# Reading a nanobody interface on an E1-E2 ATPase domain

The target, from a Leptospira interrogans E1-E2 ATPase domain protein: MNAVRKLLAMVQIRVSVMRNSSIREIPSEEVVPGDILKLSAGDMIPADCILLESKDLFVNEATLTGETFPIEKFIETISKNSSLSQRTNSLWMGTHVVSGEAIALVIQTGKKQNLEKYPKD

The starting binder, a 120-residue nanobody: QVQLQESGGGLVQAGGSLRLSCAASGSIFGIRSMGWYRQAPGKQRELVAHSTSADYTYYADSVKGRFTISRDNAKNTVYLQMNSLKPEDTAVYYCNAADVSLPPPEAAYWGQGTQVTVSS

Folding the sequences together gives this model.
């Protein structure tokens, strides 16, 4: 591996998680269901999440909905019949924060078949 | 399905204390977080406190130092000890449980709420 490819392989998208009563930055691929994320403007959302708190949170969901305008996200109760774009309490993997802040619980990562890592209590 | 049963609300004078309880029953094995939210008339529902399976607790700034969340995993119950209550704490308090076995937005369960009224 040449020096350029070695440097690129070492670059990882990192996210802020709340673990053991502290905030830590970890590689996004190490995020697991049950983690609490602290998100802010510019962050890529690393997993499907449900919001625990938001402060003026706007997310770009163009990859999911085709809408290019930021969508406001908040914790309000969502009707079961709501469309994907109307699910304001949910954050989706691969979307990104345009502005504001959020605290979110990770529900589902891209490693669904690794359910044995998260046994039922 | 998961059912959340709240108790402990009521009327209390400012400076007083209350303890809320929320017991989860049913298919509870996917629950990873339990917490309390509140909603005053005409306002949006806001976070009060959350307790996660990663031993992390989170409090709204307005309640830090006055409220304490605790969790009894053997009883699948979360408690909210509310001390030094203020009239501003008057709201319906809702228990919330987040379940990683369900996709969003279905990954959260809400209780029916319990009224807390703090008189001056």
């Amino acid at each position: 591996m040449n020096a350029v490819r070695k440097l690129l392989a070492m670059v990882q998208i990192r996210v802020s998680v709340m673990r053991n009563s502290s905030i830590r930055e970890i590689p996004s691929e190490e995020v697991v269901p049950g983690d609490i994320l602290k998100l802010s403007a510019g962050d890529m959302i690393p997993a499907d999440c449900i919001l625990l708190e938001s402060k003026d949170l706007f997310v770009n969901e163009a990859t999911l909905t085709g809408e290019t305008f930021p969508i406001e996200k908040f914790i309000e109760t969502i009707s079961k019949n709501s469309s994907l774009s109307q699910r304001t309490n949910s954050l989706w993997m691969g979307t990104h924060v345009v502005s504001g802040e959020a605290i979110a619980l990770v529900i589902q990562t891209g490693k669904k078949q690794n359910l044995e890592k998260y046994p039922k209590d | 399905q998961v059912q959340l049963q709240e108790s402990g609300g009521g009327l209390v004078q400012a400076g007083g204390s209350l303890r809320l309880s929320c017991a989860a029953s049913g298919s509870i094995f996917g629950i990873r977080s339990m917490g309390w939210y509140r909603q005053a008339p005409g306002k949006q529902r806001e976070l009060v406190a959350h307790s996660t399976s990663a031993d992390y607790t989170y409090y709204a700034d307005s309640v830090k130092g006055r409220f304490t969340i605790s969790r009894d995993n053997a009883k699948n119950t979360v408690y909210l000890q509310m001390n030094s209550l203020k009239p501003e704490d008057t709201a319906v308090y809702y228990c919330n449980a987040a379940d990683v076995s369900l996709p969003p937005p279905e990954a959260a369960y809400w209780g029916q709420g319990t009224q807390v009224t703090v008189s001056s």

The site combines the target's strand residues Met18, Ile36, Leu52, Glu53, Leu105 and Ile107 with loop residues such as Pro33 and Trp92. All three of the nanobody's binding loops (CDRs) reach it, as does its framework. Numbering is sequential along each chain, not by antibody convention.

Every structure and binding effect here is computed, and none is measured. Each trial mutates the reference, the best binder so far. Mutated residues are the binder's, and their contact partners are the target's.

## CDR1 and its neighboring loops

Problem 1. What happens when arginine 32 to isoleucine is paired with tyrosine 56 to aspartate? Arg32 rests on the target's Gly34, and Tyr56, in CDR2, on Met18 and Ser21.

Solution. The pair is predicted to bind better and becomes the reference. Ile32 still meets Gly34, while Asp56 lies against Arg19 and hydrogen-bonds to the Asn20 backbone. A carboxylate plausibly suits that positively charged neighbor, though either mutation could be responsible.

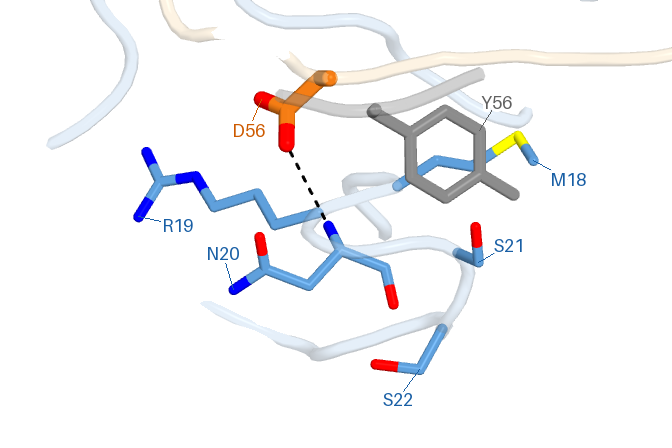
Tyrosine 56 to aspartate near Met18, Arg19 and Asn20, with the old side chain gray, the new one orange and target residues blue. These views use one predicted model apiece and draw its polar contacts as dashes; the text follows the consensus of the predictions, so the two can differ.

Problem 2. Ile32 touches the target's Gly34, and Ser33 touches Leu105. How do isoleucine 32 to leucine and serine 33 to arginine fare?

Solution. The modelled interaction gets weaker, so the reference stays. The binder shifts, with Arg33 reaching Leu52 and Leu105 while Leu32 only grazes Pro33 and Gly34. A long, charged side chain may sit poorly among leucines, but its effect cannot be separated from that of Leu32.

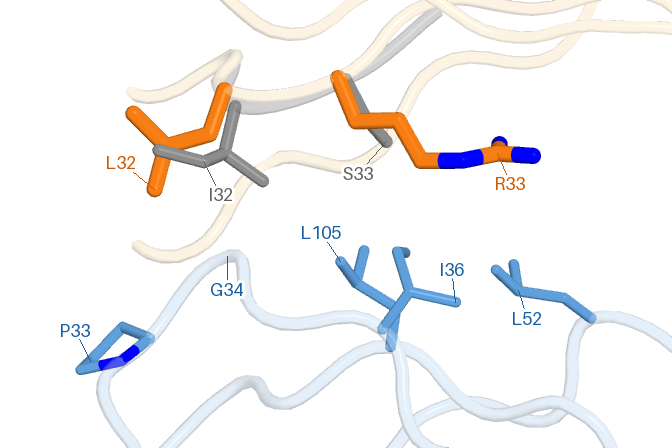
Isoleucine 32 to leucine and serine 33 to arginine, with target Pro33, Gly34, Leu52 and Leu105.

Problem 3. What if isoleucine 32 to leucine comes with phenylalanine 29 to isoleucine instead? Ile32 contacts Gly34, while Phe29 has no steady partner.

Solution. This is a poorer predicted binder and is set aside. Leu32 packs against Pro33 and Gly34, Ile29 stays clear of the target, and the binder's Tyr58 loses its hydrogen bond to target Glu53. Leucine appears in both weaker variants, suggesting that isoleucine's branching fits better.

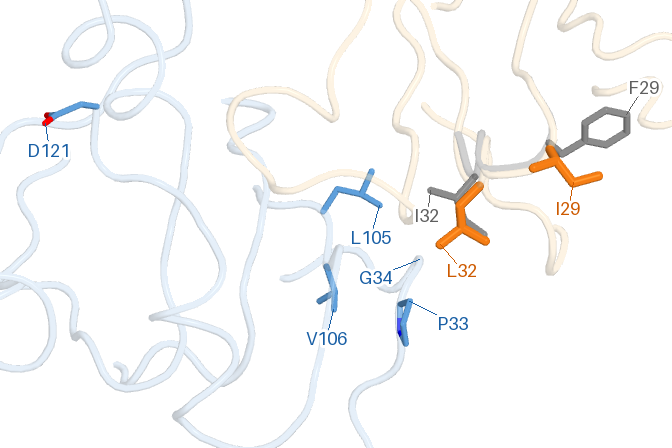
Isoleucine 32 to leucine and phenylalanine 29 to isoleucine, with target Pro33, Gly34 and Leu105.

## CDR2 and the facing target strands

Problem 4. Tyr58 leans on the target's Met18 and hydrogen-bonds to Glu53, while Asp99 brushes Ile107. What follows from tyrosine 58 to tryptophan with aspartate 99 to proline?

Solution. The pair is expected to hurt greatly and is dropped. No reliable binding arrangement emerges, so new contacts cannot be read. Tryptophan lacks tyrosine's hydroxyl and proline could bend CDR3, and either might explain the result.

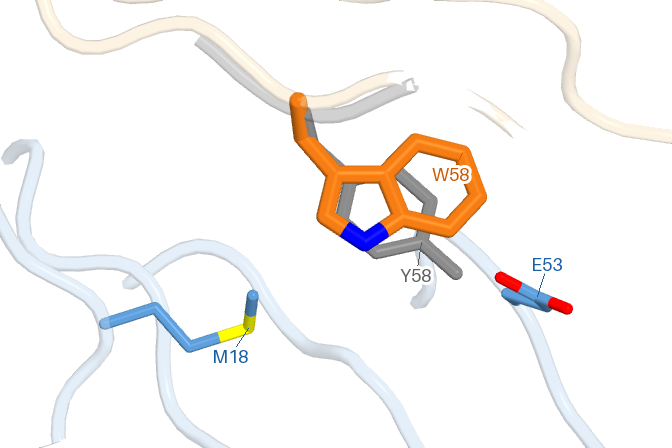
Tyrosine 58 to tryptophan near target Met18 and Glu53, with the variant overlaid on the earlier pose.

Problem 5. What do isoleucine 32 to tyrosine and aspartate 56 to tyrosine do? Ile32 meets Gly34, and Asp56 engages Arg19 and the Asn20 backbone.

Solution. The variant is predicted to bind far worse, and the reference holds. Tyr32 adds a hydrogen bond to the target's Pro33 backbone, but the binder moves, and Tyr56 keeps only the Arg19 contact. One new hydrogen bond may not repay the extra bulk and the lost carboxylate.

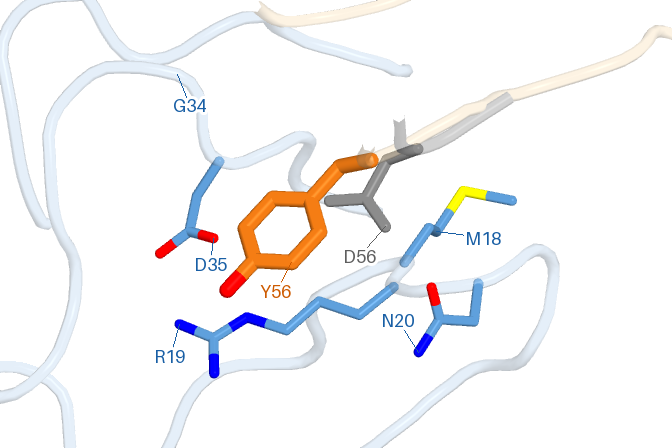
Aspartate 56 to tyrosine, with target Met18, Arg19, Asn20 and Asp35.

## CDR3 and the surface around target Trp92

Problem 6. Asp55 has no lasting contact, and Pro105 lies on the target's Gln86 and Trp92. What comes of aspartate 55 to glycine with proline 105 to glycine?

Solution. The modelled interaction gets stronger, and both glycines enter the reference. Gly55 touches nothing steadily, while the Gly105 backbone hydrogen-bonds to Ser90. Glycine offers flexibility and a backbone NH that proline lacks, which may permit that bond, although Gly55 could also contribute.

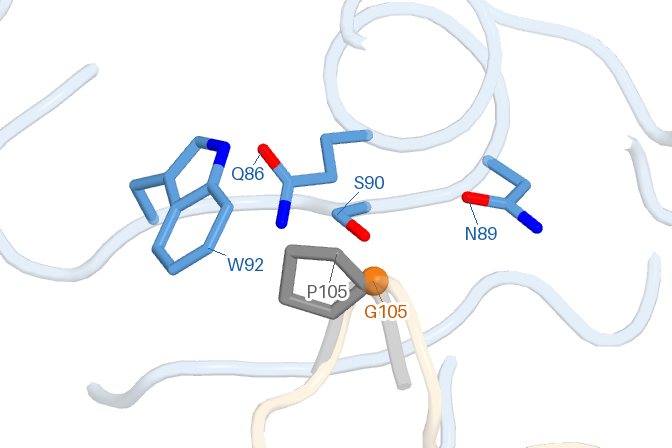
Proline 105 to glycine, with target Gln86, Ser90 and Trp92.

Problem 7. How does the binder take alanine 54 to glycine and valine 100 to arginine? Ala54 has no regular partner, and Val100 contacts Ile107.

Solution. Predicted binding is about the same, so neither is kept. Gly54 remains free, Arg100 lies on the target's Pro33, and the binder's Ile32 picks up Leu105 and Ile107. These exchanges apparently balance out.

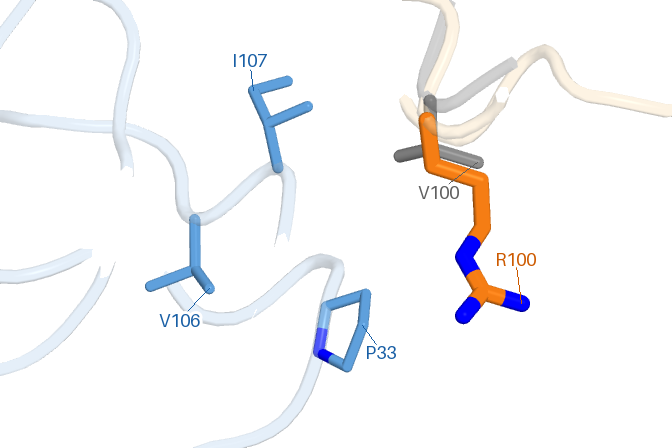
Valine 100 to arginine, with target Pro33 and Ile107.

Problem 8. Asp56 engages Arg19 and Asn20, and Gly105 bonds to Ser90. What about aspartate 56 to proline with glycine 105 to valine?

Solution. The combination is computed to be strongly unfavorable and is discarded. Pro56 only skims Met18, Arg19 and Ile36, while Val105 packs on Gln86 and Trp92 as proline once did. Both hydrogen bonds disappear, and nonpolar contact seems a poor replacement, though the two losses cannot be weighed separately.

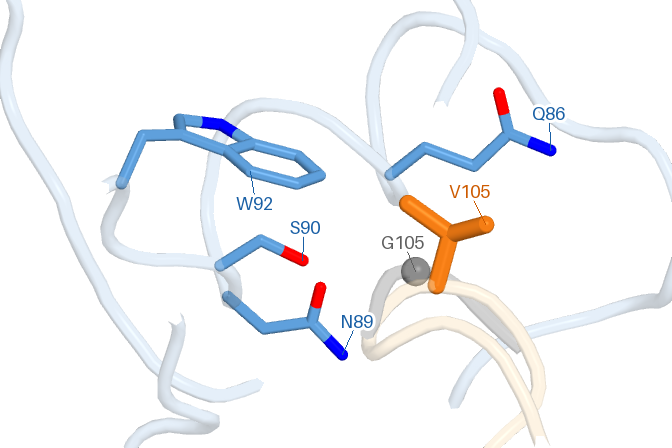
Glycine 105 to valine, with target Gln86, Ser90 and Trp92.

Problem 9. What results from alanine 98 to isoleucine with valine 100 to arginine? Ala98 scarcely reaches the target's Ile50, Leu105 and Ile107, and Val100 rests on Ile107.

Solution. This is a better predicted binder, and both mutations are carried forward. Ile98 packs against Ile50 and Leu105, Arg100 meets Pro33, and the binder's Pro104 gains Cys49, Ile50 and Ser90. Since the pair containing Arg100 changed little in trial 7, the likelier cause is isoleucine filling a hydrophobic gap that alanine leaves open.

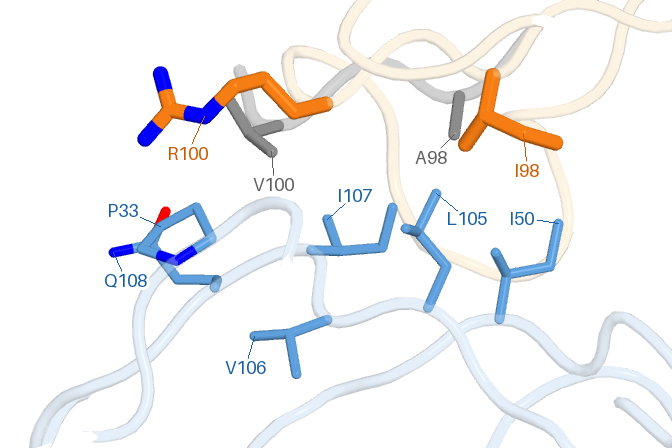
Alanine 98 to isoleucine and valine 100 to arginine, with target Pro33, Ile50, Leu105 and Ile107.

## The CDR1 and CDR2 turns and the CDR3 tip

Problem 10. Neither Ile28 nor Gly30 keeps a contact with the target. What is the effect of isoleucine 28 to threonine and glycine 30 to serine?

Solution. The modelled interaction is essentially unchanged, as is the reference. Neither new hydroxyl finds a steady target partner, probably because both lie outside the interface.

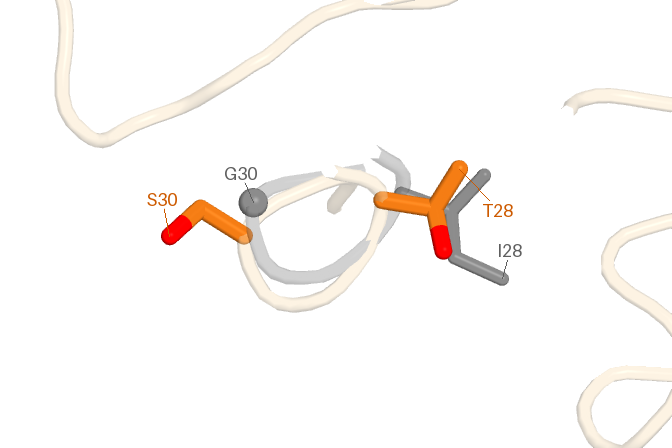
Isoleucine 28 to threonine and glycine 30 to serine, with no target residue close enough to draw.

Problem 11. Ile32 now rests on Leu105, and Pro104 nestles among the target's Asp48, Cys49, Ile50, Ser90, Trp92 and Ile107. How do isoleucine 32 to serine and proline 104 to tryptophan fare?

Solution. They are expected to hurt badly and are not kept. Ser32 hardly reaches Leu105. Trp104 touches the same residues as proline, but the binder shifts and its Gly105 loses the bond to Ser90. The large ring may crowd this hollow while serine gives up hydrophobic packing.

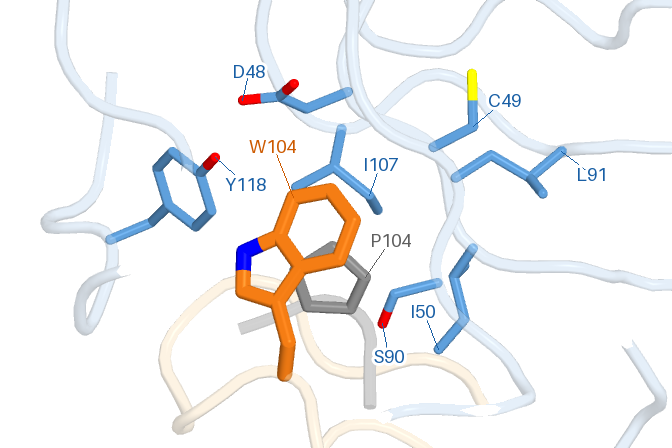
Proline 104 to tryptophan, with target Asp48, Cys49, Ile50, Ser90 and Ile107.

Problem 12. What happens with isoleucine 28 to threonine and alanine 54 to glycine, where neither old residue has a steady partner?

Solution. The pair is computed to be roughly neutral, and the reference stands. Both new residues also stay off the target, which likely explains the result.

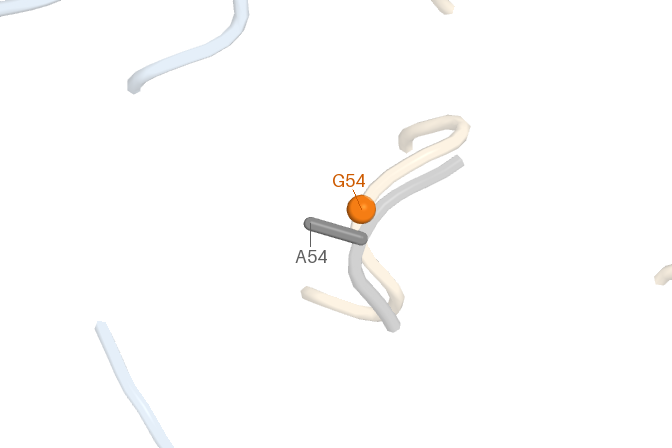
Alanine 54 to glycine, with no target residue within drawing range.

Problem 13. And what of glycine 30 to serine with alanine 54 to glycine, again starting from residues without lasting contacts?

Solution. Predicted binding holds level, and neither is adopted. No contact is gained or lost, so positions 28, 30 and 54 all seem to tolerate these modest changes.

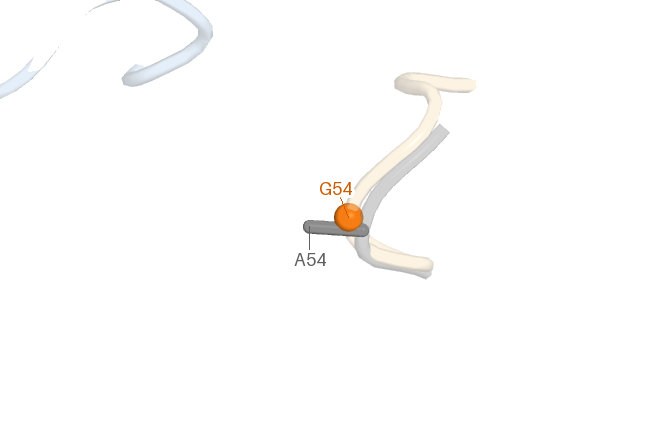
Alanine 54 to glycine, with no nearby target residue to show.

## CDR3 and the target's Ile50 and Ile107

Problem 14. Arg100 lies on the target's Pro33, and Glu106 brushes Lys80. What do arginine 100 to alanine and glutamate 106 to aspartate change?

Solution. They are expected neither to help nor to hurt appreciably, so the reference remains. Ala100 just grazes Ile107, and Asp106 has no steady contact. Arginine thus looks dispensable, supporting Ile98 as the source of the gain in trial 9.

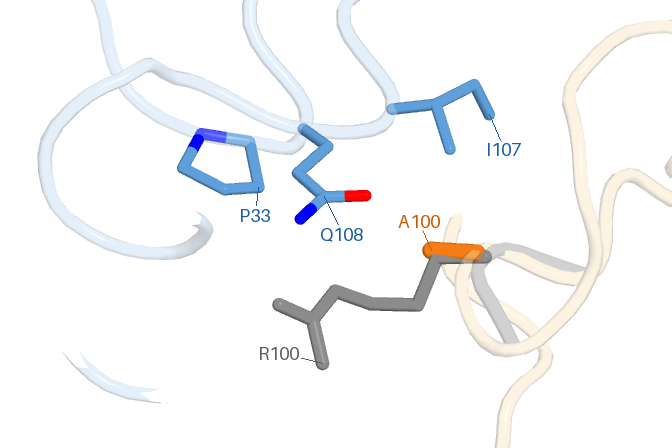
Arginine 100 to alanine, with target Pro33, Ile107 and Gln108.

Problem 15. What follows from proline 103 to phenylalanine and proline 104 to lysine? Pro103 has no regular partner, while Pro104 occupies the hollow by Ile50 and Trp92.

Solution. The variant is predicted to bind worse and is left behind. The binder repositions, Phe103 finds Ile107, Lys104 holds no steady contact, and Gly105 loses its Ser90 bond. Lysine's charge probably suits this largely nonpolar hollow poorly, and removing both prolines may loosen the loop.

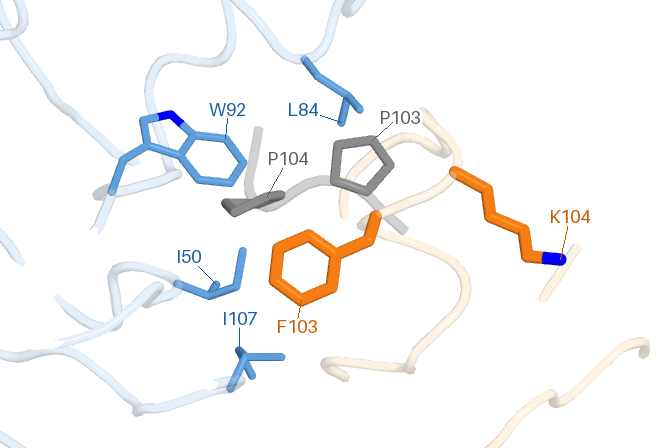
Proline 103 to phenylalanine and proline 104 to lysine, with target Ile50, Trp92 and Ile107 and the earlier binder overlaid on the new pose.

Problem 16. Ser33 touches the target's Leu105, and Pro104 fills its hollow. What about serine 33 to tyrosine with proline 104 to leucine?

Solution. The pair is computed to be unfavorable, leaving the reference in place. Leu104 keeps proline's partners and Tyr33 adds Leu52, but the binder shifts and its Leu47 and His50 lose Leu52. Extra bulk at either position may displace useful packing.

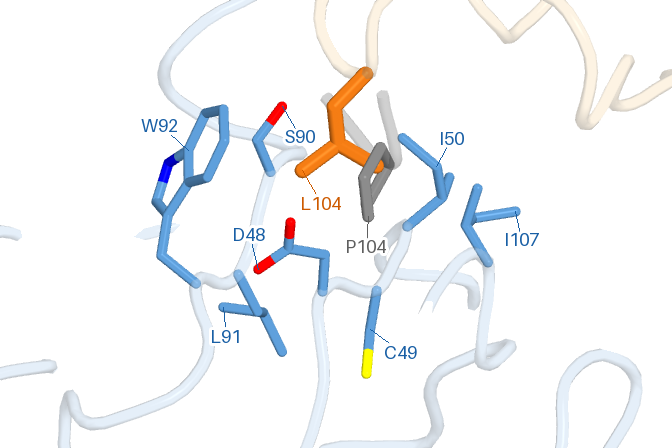
Proline 104 to leucine, with target Ile50, Ser90, Trp92 and Ile107 and the earlier binder overlaid on the new pose.

Problem 17. How do arginine 100 to isoleucine and proline 104 to valine fare? Arg100 contacts the target's Pro33, and Pro104 sits in the hollow by Trp92.

Solution. The modelled interaction stays about as strong, and the reference is retained. Ile100 touches Pro33 and Ile107, and Val104 keeps all of proline's partners except Asp48. Valine is close to proline in size, which suggests that compactness matters more than the ring.

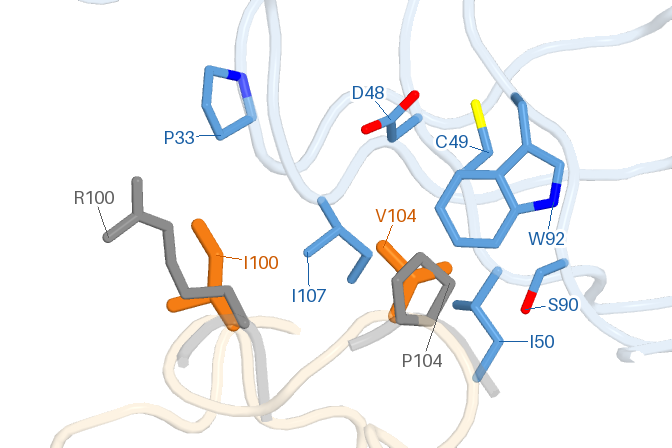
Arginine 100 to isoleucine and proline 104 to valine, with target Pro33, Ile50, Trp92 and Ile107.

## The whole interface

The best design comes from trial 9 and carries Ile32, Gly55, Asp56, Ile98, Arg100 and Gly105. It is predicted to bind far better than the start, with a confidently modelled interface.

Its sequence: QVQLQESGGGLVQAGGSLRLSCAASGSIFGIISMGWYRQAPGKQRELVAHSTSAGDTYYADSVKGRFTISRDNAKNTVYLQMNSLKPEDTAVYYCNAIDRSLPPGEAAYWGQGTQVTVSS

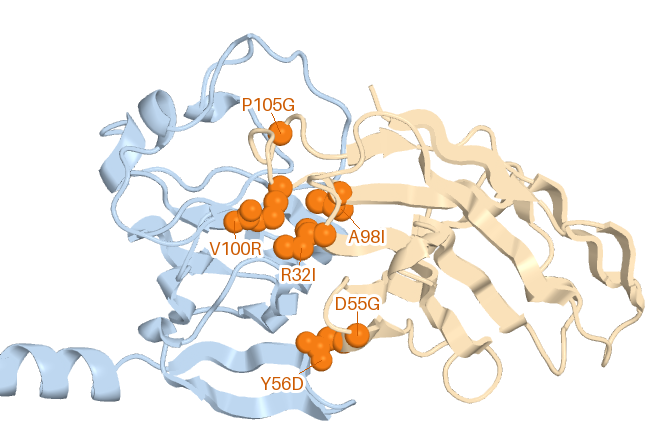
The final complex, with the target pale blue, the binder pale orange and side chains that differ from the start as orange spheres.

The predictions favor compact hydrophobic side chains against the target's nonpolar surface: binder Ile32 on Leu105, Ile98 on Ile50 and Leu105, and proline or valine at 104 beside Trp92 and Ile107. Binder Ser33 stays small, while Leu47, His50 and Thr52 cover target Leu52 and Ile36.

The favored hydrogen bonds run from binder Tyr37 to the Leu52 backbone, Tyr58 to Glu53, and the Gly105 backbone to Ser90. Aspartate is the best supported choice at 56, although in the final model it lies near the like-charged target Asp35, so its role remains uncertain.

Binder positions 28, 30, 54 and 100 tolerate the substitutions tried. The predictions argue against bulk at 33, bulk or charge at 104, replacing Ile32, Asp56 or Gly105, and combining Trp58 with Pro99. Because the mutations come in pairs, each single-position preference remains an inference.